Mutating a minibinder against a pentapeptide repeat protein

The target is a pentapeptide repeat-containing protein from Pseudomonadota.

Target sequence: MQIDSQTYIAKLVAPSNWEECVYRYCTFERFNEDGLHVTSAFLDCRFESCDLYWALFNTAVLVGVGFKNCVFRGCSFSGCCFVECRFDGCSFENDNLGGPCRFDETRWYGCAQSQSQGLDHVWVPPLAIDEPIDLRR

Starting binder: SGDEERDERRFRLGTGALLQLAARFGLEDEFLEVVENRSDDIEEFLDEVEDVLEDAVDELRRRTDDPDDIERHIRIIRRAFESLAEQLRRLAQ

A model of the two together, with the target as the first chain:
């Protein structure tokens, strides 16, 4: 099922299913959720001010996705593919048991980060700096 | 058939979610063995999966004494199991 150009806002307008969909040009705002199964594909989407605990992005595909001011607590991104994604003001933190976010077999292509924490030791982007990749190249 | 391919994908996604949960407690190998040697009887398979998840809950209780924290994590694990169980039981009809 493909879903285009929706704005989802916690406690007001929730997505009907985080799984098995294709979201394009969608925005997801202020979700504070436990244990989401995020197995959809996200194309040119934005996640803003979300705080996710033990979310399972199991083999999700994310292309052109922007994450702004999000917190990921003990989330798993195992097998995920991030293509031209950006992380601005994001934190990847431990769960309440001291368990970190996991990135086993996660693939990164053309991604960038700024003002974010918890990613530097996990991926080696083409420009491993805090500033976004220069898109004019 | 398209129904069979979609059901196989859902099985892989559902077991993948449980694998990630088992891995947090060092039980990924135990879980993979259950999946690799799974019974054709869905209820037997689900019993074997549940046994691994019980071991995960035992490990959870060793890592925290906070009852609210324990319940939070058990709820997440149970939801993942119930999602897989629902999908497999639907196929058994």
């Amino acid at each position: 099922m493909q879903i285009d150009s929706q704005t989802y806002i916690a406690k007001l307008v929730a997505p009907s299913n985080w799984e098995e969909c294709v979201y394009r040009y969608c925005t997801f705002e202020r979700f504070n959720e436990d244990g989401l199964h995020v197995t959809s594909a996200f194309l040119d989407c934005r996640f803003e001010s979300c705080d996710l605990y033990w979310a399972l992005f199991n083999t999700a595909v994310l292309v052109g996705v922007g994450f702004k001011n999000c917190v990921f607590r003990g989330c798993s991104f195992s097998g995920c593919c991030f293509v031209e994604c950006r992380f601005d003001g994001c934190s990847f933190e431990n769960d309440n048991l001291g368990g970190p976010c996991r990135f086993d077999e996660t693939r990164w292509y053309g991604c960038a980060q700024s003002q974010s924490q918890g990613l530097d030791h996990v991926w080696v982007p083409p420009l491993a700096i805090d500033e976004p990749i220069d898109l004019r190249r | 058939s398209g129904d069979e391919e979609r059901d196989e994908r859902r099985f892989r996604l559902g077991t993948g979610a449980l694998l990630q949960l088992a891995a947090r407690f060092g039980l990924e190998d135990e879980f993979l063995e259950v999946v690799e040697n799974r019974s054709d009887d869905i209820e037997e398979f689900l019993d074997e999966v549940e046994d691994v998840l019980e071991d995960a809950v035992d490990e959870l209780r060793r890592r925290t004494d906070d009852p609210d924290d324990i319940e939070r994590h058990i709820r997440i694990i149970r939801r993942a199991f119930e999602s897989l169980a629902e999908q497999l039981r639907r196929l058994a009809q």

All structures and binding effects here are computed predictions, and none has been measured.

The first mutant puts leucine in place of the binder's Asp69 and phenylalanine in place of His73, and is expected to greatly weaken the complex. The comparison is always with the parent, meaning the best design so far, here the starting binder. These helix 4 residues hydrogen-bond to the target, Asp69 to Asn96 and His73 to Tyr53, and His73 also lies against the target's Trp54 and Leu97. Neither new side chain can make those bonds, a plausible cause, but the mutant cannot be placed reliably on the target.

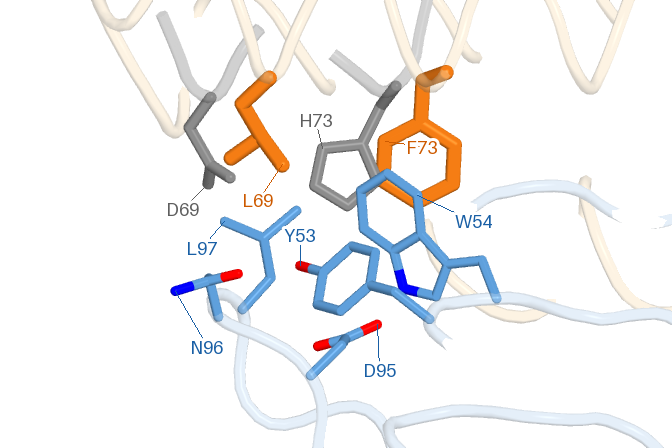
Leucine in place of Asp69 and phenylalanine in place of His73 near target Tyr53, Trp54, Asn96 and Leu97, with old side chains gray, new ones orange and target residues blue. In every panel, a dashed line is a polar contact in that particular model; the description keeps to bonds found in a majority of the models.

For histidine in place of Arg24 together with alanine in place of Phe25, the predicted effect on binding is strongly unfavorable. In helix 1, Arg24 forms a salt bridge with the target's Asp95, and Phe25 covers its Trp54 and Leu97. His24 manages a hydrogen bond to Asp95, but Ala25 makes no lasting contact. The binder shifts, bringing its Arg9 close to the like-charged target Arg107. Losing both an ion pair and hydrophobic cover could account for the result.

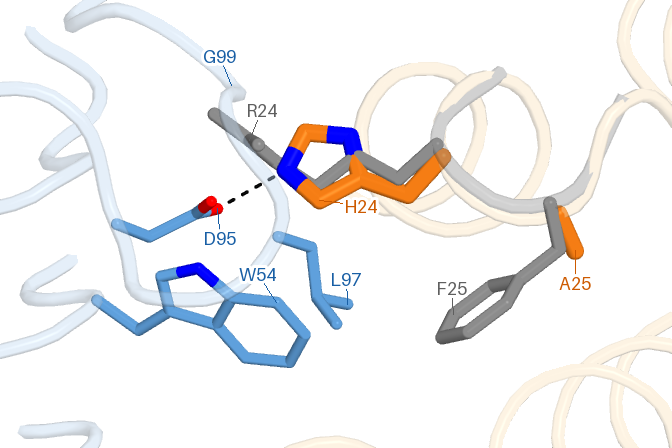
Histidine in place of Arg24 and alanine in place of Phe25 near target Trp54, Asp95, Leu97 and Gly99, with the old binder superposed on the new pose.

With glycine in place of Gln20 and glutamine in place of Ile76, the modelled association deteriorates sharply. Gln20 hydrogen-bonds to the target's Ser76, while the binder's Ile76, in helix 4, rests against target Asp34, Gly35, Tyr53 and Trp54. No dependable binding mode emerges. Glycine removes a bonding side chain and tends to loosen helices, and glutamine brings a polar amide to an aromatic patch, so either could be responsible.

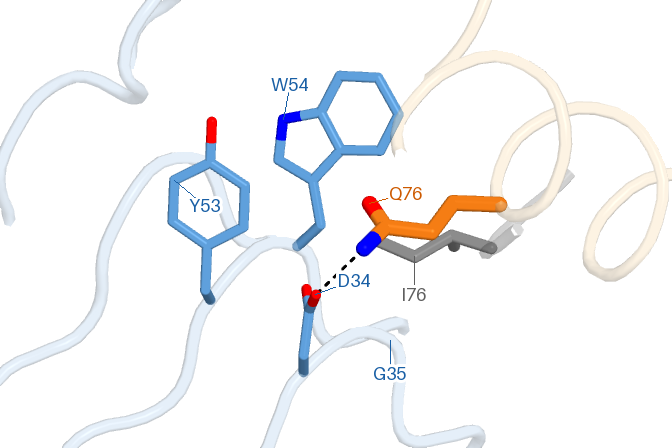
Glutamine in place of Ile76, beside target Asp34, Gly35, Tyr53 and Trp54.

Methionine in place of Leu60 plus tryptophan in place of Arg72 is expected to make the complex much weaker. Met60, in helix 3, still meets the target's Leu97. Trp72, in helix 4, keeps the arginine's neighbors, target Asp34 and Tyr53, but the salt bridge to Asp34 becomes a neutral hydrogen bond. That lost charge pairing is the most visible difference, although the methionine may contribute too.

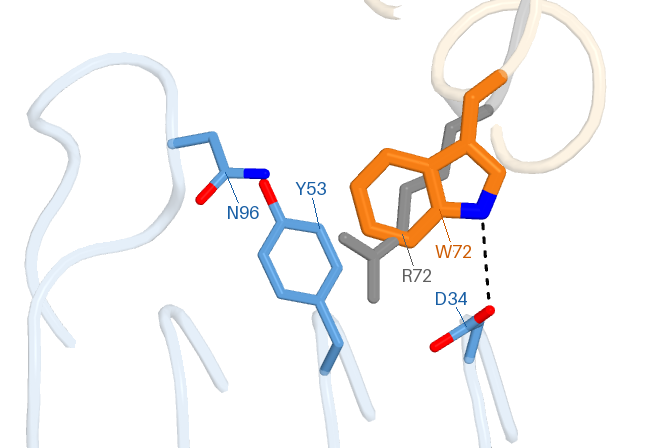
Tryptophan in place of Arg72, beside target Asp34, Tyr53 and Asn96.

For arginine in place of Leu13 along with lysine in place of Arg79, the computed effect on binding is about neutral. Arg13, in helix 1, leans on the target's Thr39 as leucine does and adds a backbone hydrogen bond with its Asn58. Lys79 gives up the arginine's bond to the backbone of target Asp34. Either both positions are forgiving or a gain offsets a loss. The parent stays as it is.

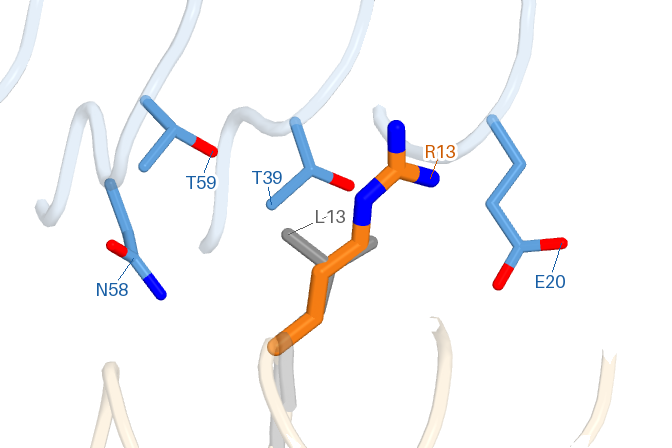
Arginine in place of Leu13, beside target Glu20, Thr39, Asn58 and Thr59.

With tyrosine in place of Ala17, the predicted association improves. The alanine in helix 1 only grazes the target's His37, Leu56 and Asn58. Tyrosine reaches far enough to lie against Gly35, His37 and Leu56, and hydrogen-bonds to the Gly35 backbone. It appears to fill space that a methyl group leaves unused. This mutant becomes the parent.

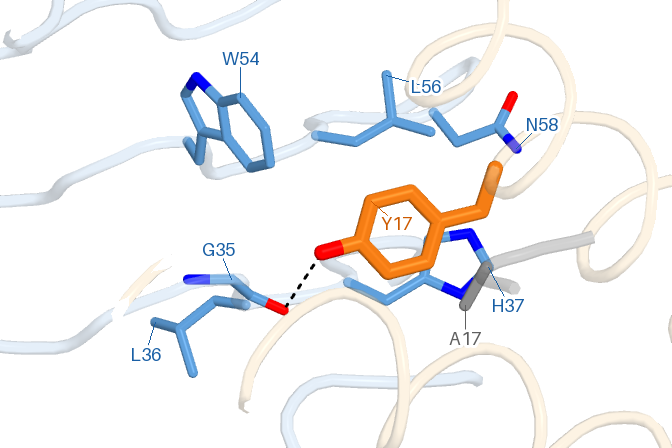
Tyrosine in place of Ala17, beside target Gly35, His37, Leu56 and Asn58.

Threonine in place of Arg63 is expected to weaken the complex severely. Arg63, in helix 3, just brushes the target's Leu97, and threonine has no stable contact, which hardly explains so large a drop. Other contacts disappear as well: binder Phe25 with target Trp54, Thr64 with Leu97, and Gln20 with Leu56. The effect may be indirect, since threonine's branched side chain suits a helix less well than arginine's.

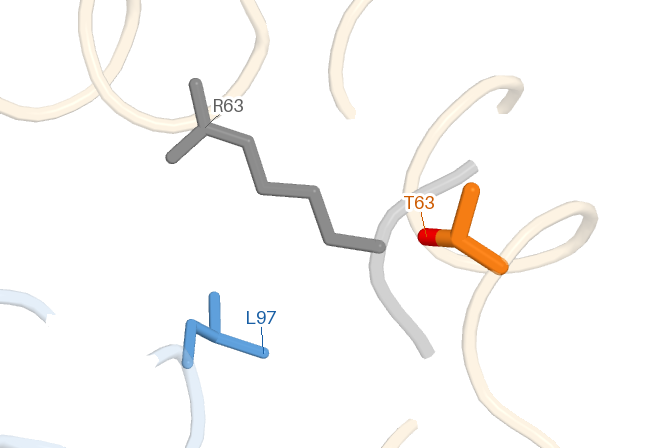
Threonine in place of Arg63, beside target Leu97.

For tryptophan in place of Phe25 combined with phenylalanine in place of Ile76, the computed effect on binding is very unfavorable. Both original residues touch the target's Trp54, and the mutant finds no trustworthy placement. The replacements are hydrophobic but larger, so crowding around Trp54 is a reasonable guess. Extra bulk is no sure benefit where side chains already meet.

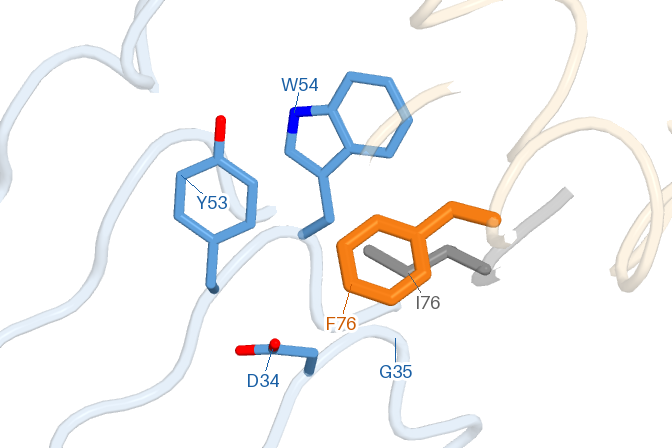
Phenylalanine in place of Ile76, beside target Asp34, Gly35, Tyr53 and Trp54.

With asparagine in place of Leu13, the modelled association seems to hold. In this parent the leucine touches target Thr39 and Asn58. Asparagine keeps the Thr39 contact and makes a backbone hydrogen bond with the target's His37. Taken with the arginine result, this suggests that position 13 accepts quite different chemistry. Leucine is retained.

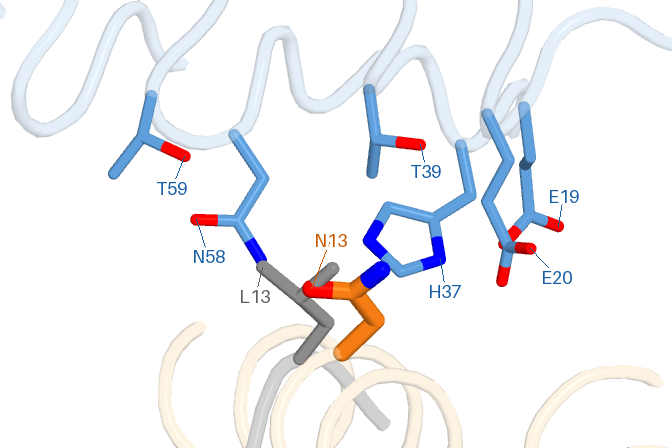
Asparagine in place of Leu13, beside target His37, Thr39 and Asn58.

Glutamate in place of Asp69 with serine in place of Ile76 is predicted to leave the complex far weaker. Glu69 preserves the hydrogen bond to the target's Asn96, though it no longer nestles against that residue. The small, polar serine reaches only target Trp54, abandoning Asp34, Gly35 and Tyr53, and the binder moves on the surface. Lost packing at position 76 looks the likelier cause, but the two mutations are not separated.

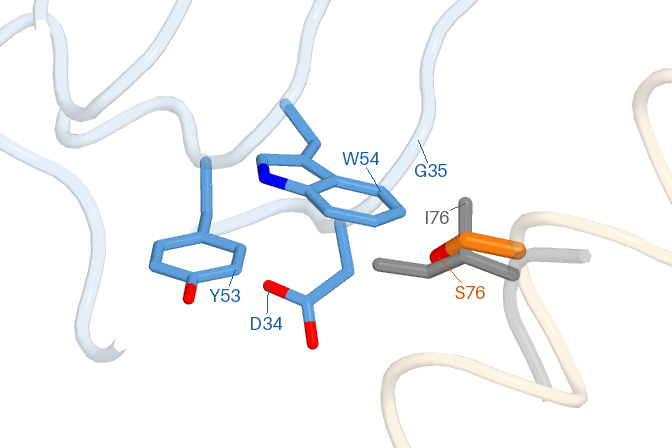
Serine in place of Ile76, beside target Asp34, Gly35, Tyr53 and Trp54.

For phenylalanine in place of Leu21 and histidine in place of Arg72, the predicted effect is a heavy loss of binding. Leu21, in helix 1, sits against the target's Trp54, and Arg72 pairs with its Asp34. The mutant's position is too uncertain to read contacts from. Histidine is shorter than arginine and mostly uncharged, so it probably cannot replace the salt bridge, and phenylalanine may crowd Trp54.

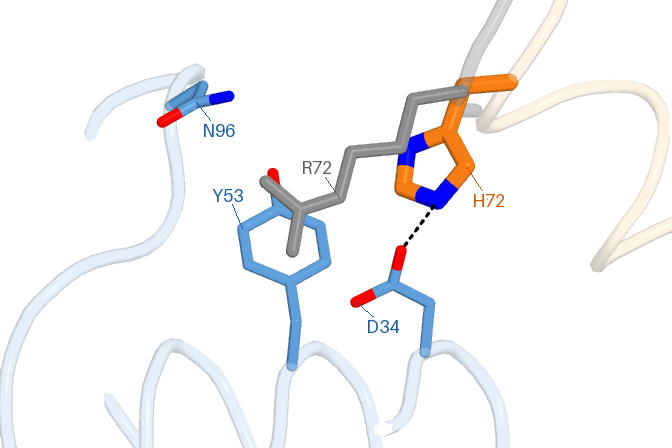
Histidine in place of Arg72, beside target Asp34, Tyr53 and Asn96.

With serine in place of Gly14 and aspartate in place of Ile77, the computed association worsens drastically. Gly14 only skims the target's His37 and Ile77 its Trp54, so those contacts explain little, and the mutant has no credible bound arrangement. Aspartate may put a charge into hydrophobic surroundings, or position 14 may lack room for a side chain.

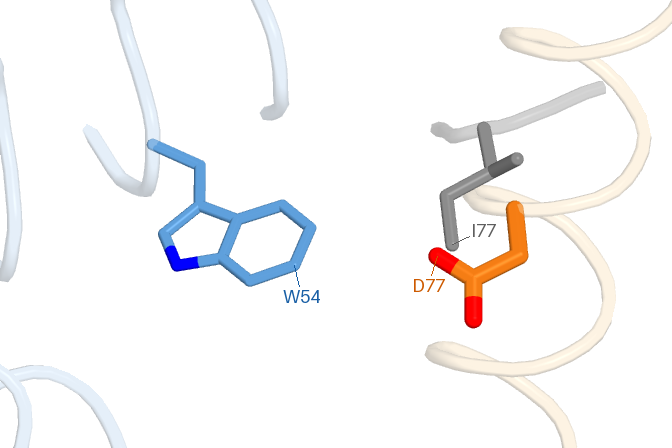
Aspartate in place of Ile77 beside target Trp54, with the mutant superposed on the parent's pose.

Arginine in place of Gln20 together with lysine in place of Ile76 is expected to weaken the complex greatly. In this parent Gln20 lies against the target's Leu56, and Ile76 still spans its patch around Trp54. Again the binder cannot be located with confidence. Both mutations put a positive charge beside nonpolar surface, where shedding water would probably be costly.

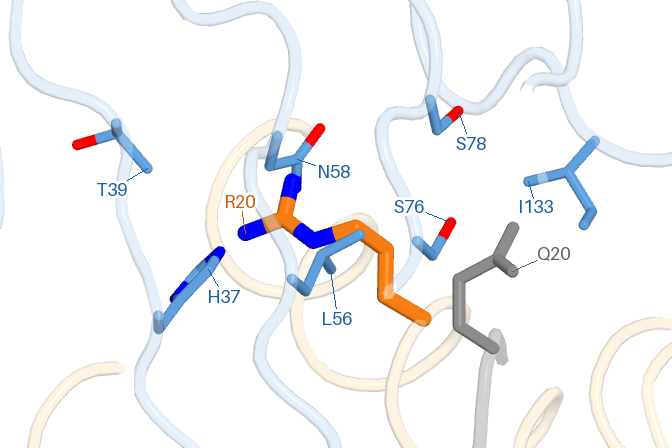
Arginine in place of Gln20 near target Leu56, Asn58, Ser76 and Ser78, with the mutant superposed on the parent's pose.

For lysine in place of Tyr17 plus histidine in place of Arg79, the predicted effect on binding is favorable. Lys17 loses the tyrosine's bond to target Gly35 but forms a salt bridge with Glu19 while lying along His37, Leu56 and Asn58. His79 trades the bond to the target's Asp34 backbone for contact with His37. The binder's Gly16 and Gln20 also gain hydrogen bonds, to target Asn58 and Arg102 respectively. Lysine seems well suited, offering a nonpolar stem and a charged tip, though the credit belongs to the pair. Both mutations go into the parent.

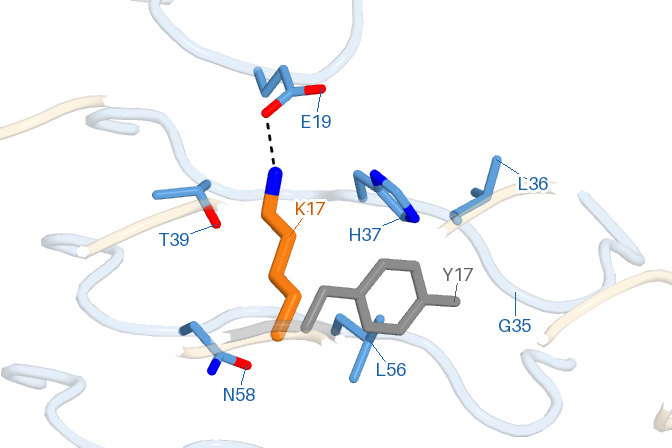
Lysine in place of Tyr17, beside target Glu19, His37, Leu56 and Asn58.

With glutamate in place of Asp69 and lysine in place of Ser83, the modelled association improves. The longer Glu69 keeps the hydrogen bond to the target's Asn96 and restores close contact that Asp69 lacks in this parent. Ser83, in helix 4, scarcely reaches target His37, whereas lysine lies against it and forms a salt bridge with Glu19. Binder Lys17 and Gln20 gain bonds to target Thr39 and Asp104, while Ile76 leaves Tyr53. Both mutations are kept, their shares unknown. Glutamate's acceptability here adds to the suspicion that Ser76 caused the earlier drop.

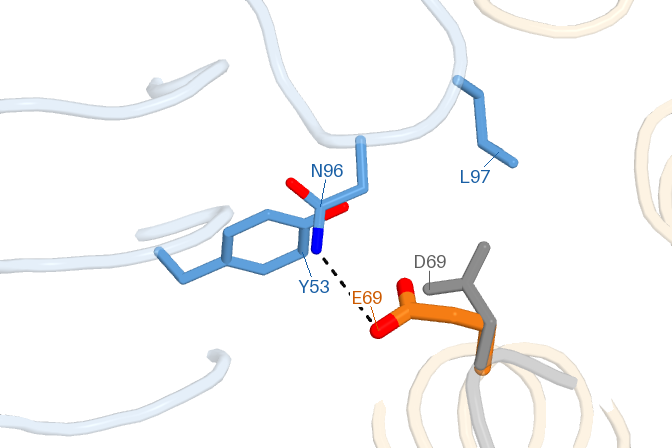
Glutamate in place of Asp69, beside target Tyr53, Asn96 and Leu97.

Histidine in place of Arg24, this time alone, is expected to weaken the complex. It keeps the arginine's contacts with target Trp54 and Gly74, but loses the Asp95 salt bridge and a hydrogen bond to the Pro100 backbone. Arginine's reach and charge therefore appear to matter. The drop is smaller than when Ala25 accompanies it, hinting that Phe25 matters too, although the parents differ.

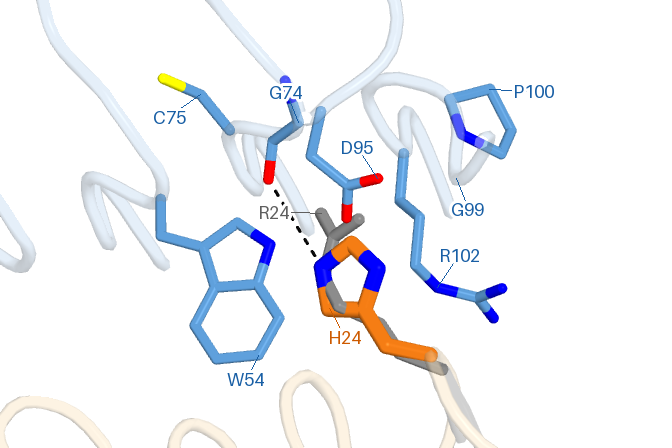
Histidine in place of Arg24, beside target Trp54, Gly74, Asp95 and Pro100.

For threonine in place of Leu60, the computed effect on binding is strongly unfavorable. Leucine sits against the target's Leu97, which the shorter, more polar threonine hardly reaches. Binder Gln20 also loses its bond to target Asp104, and a new salt bridge from binder Arg75 to target Asp34 does not compensate. Hydrophobic cover of Leu97 seems important, and threonine may also unsettle helix 3.

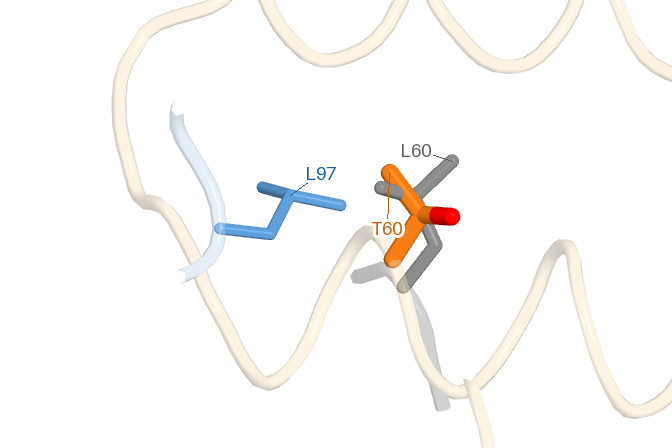
Threonine in place of Leu60, beside target Leu97.

With tryptophan in place of Lys17 and serine in place of Ile76, the predicted association deteriorates steeply, and no reliable complex emerges. Tryptophan cannot reproduce the lysine's salt bridge to target Glu19, and serine is probably too small to fill in for isoleucine beside target Trp54. Since tyrosine helps at position 17 in an earlier parent, this is no general verdict against rings there.

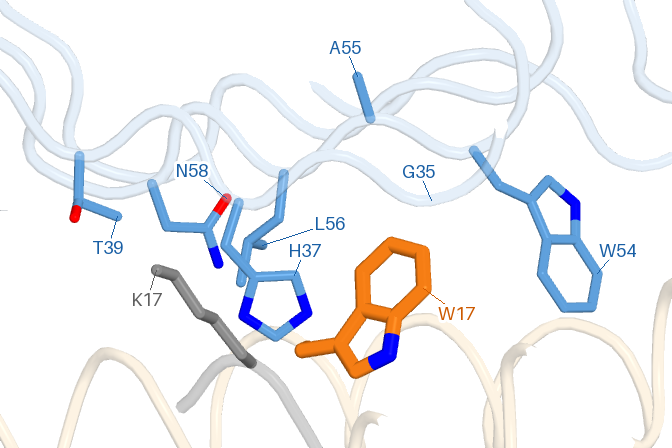
Tryptophan in place of Lys17, beside target His37, Thr39, Leu56 and Asn58.

The best design overall has lysine in place of Ala17, glutamate in place of Asp69, histidine in place of Arg79 and lysine in place of Ser83. Its interface is modelled with confidence, and it is predicted to bind far better than the starting binder.

Final binder: SGDEERDERRFRLGTGKLLQLAARFGLEDEFLEVVENRSDDIEEFLDEVEDVLEDAVDELRRRTDDPDEIERHIRIIRHAFEKLAEQLRRLAQ

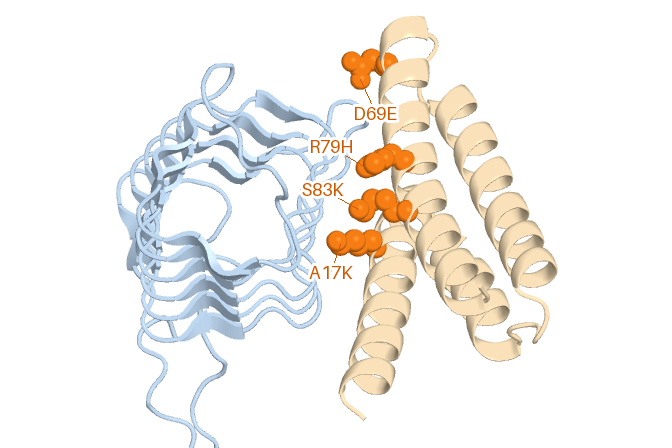
The whole final complex, with the target pale blue, the binder pale orange and side chains that differ from the start as orange spheres.

The predictions favor a binder that covers the target's Trp54 and Leu97 with well-fitted side chains: Leu21, Phe25, Leu60, Ile76 and Ile77, along with His73, which also hydrogen-bonds to target Tyr53. Every mutant that changes Ile76 fares much worse, though each carries a second mutation.

Around that center, they favor long, positively charged side chains facing the target's acids: Arg24 for Asp95, Arg72 for Asp34, and Lys17 and Lys83 for Glu19. Binder Arg10 likewise pairs with target Glu20, but is untested. Hydrogen bonds complete the modelled interface, from Glu69 to target Asn96 and from Gln20 to target Ser76, Arg102 and Asp104. Binder positions 13 and 79 look tolerant.

The predicted gains all involve lengthening a side chain that falls short of the target near His37 or Asn96, or giving it a charge partner. The changes to avoid are shrinking, enlarging or charging the hydrophobic residues around target Trp54 and Leu97, giving up the arginine salt bridges, and treating a lightly contacting residue such as the binder's Arg63 as free to change.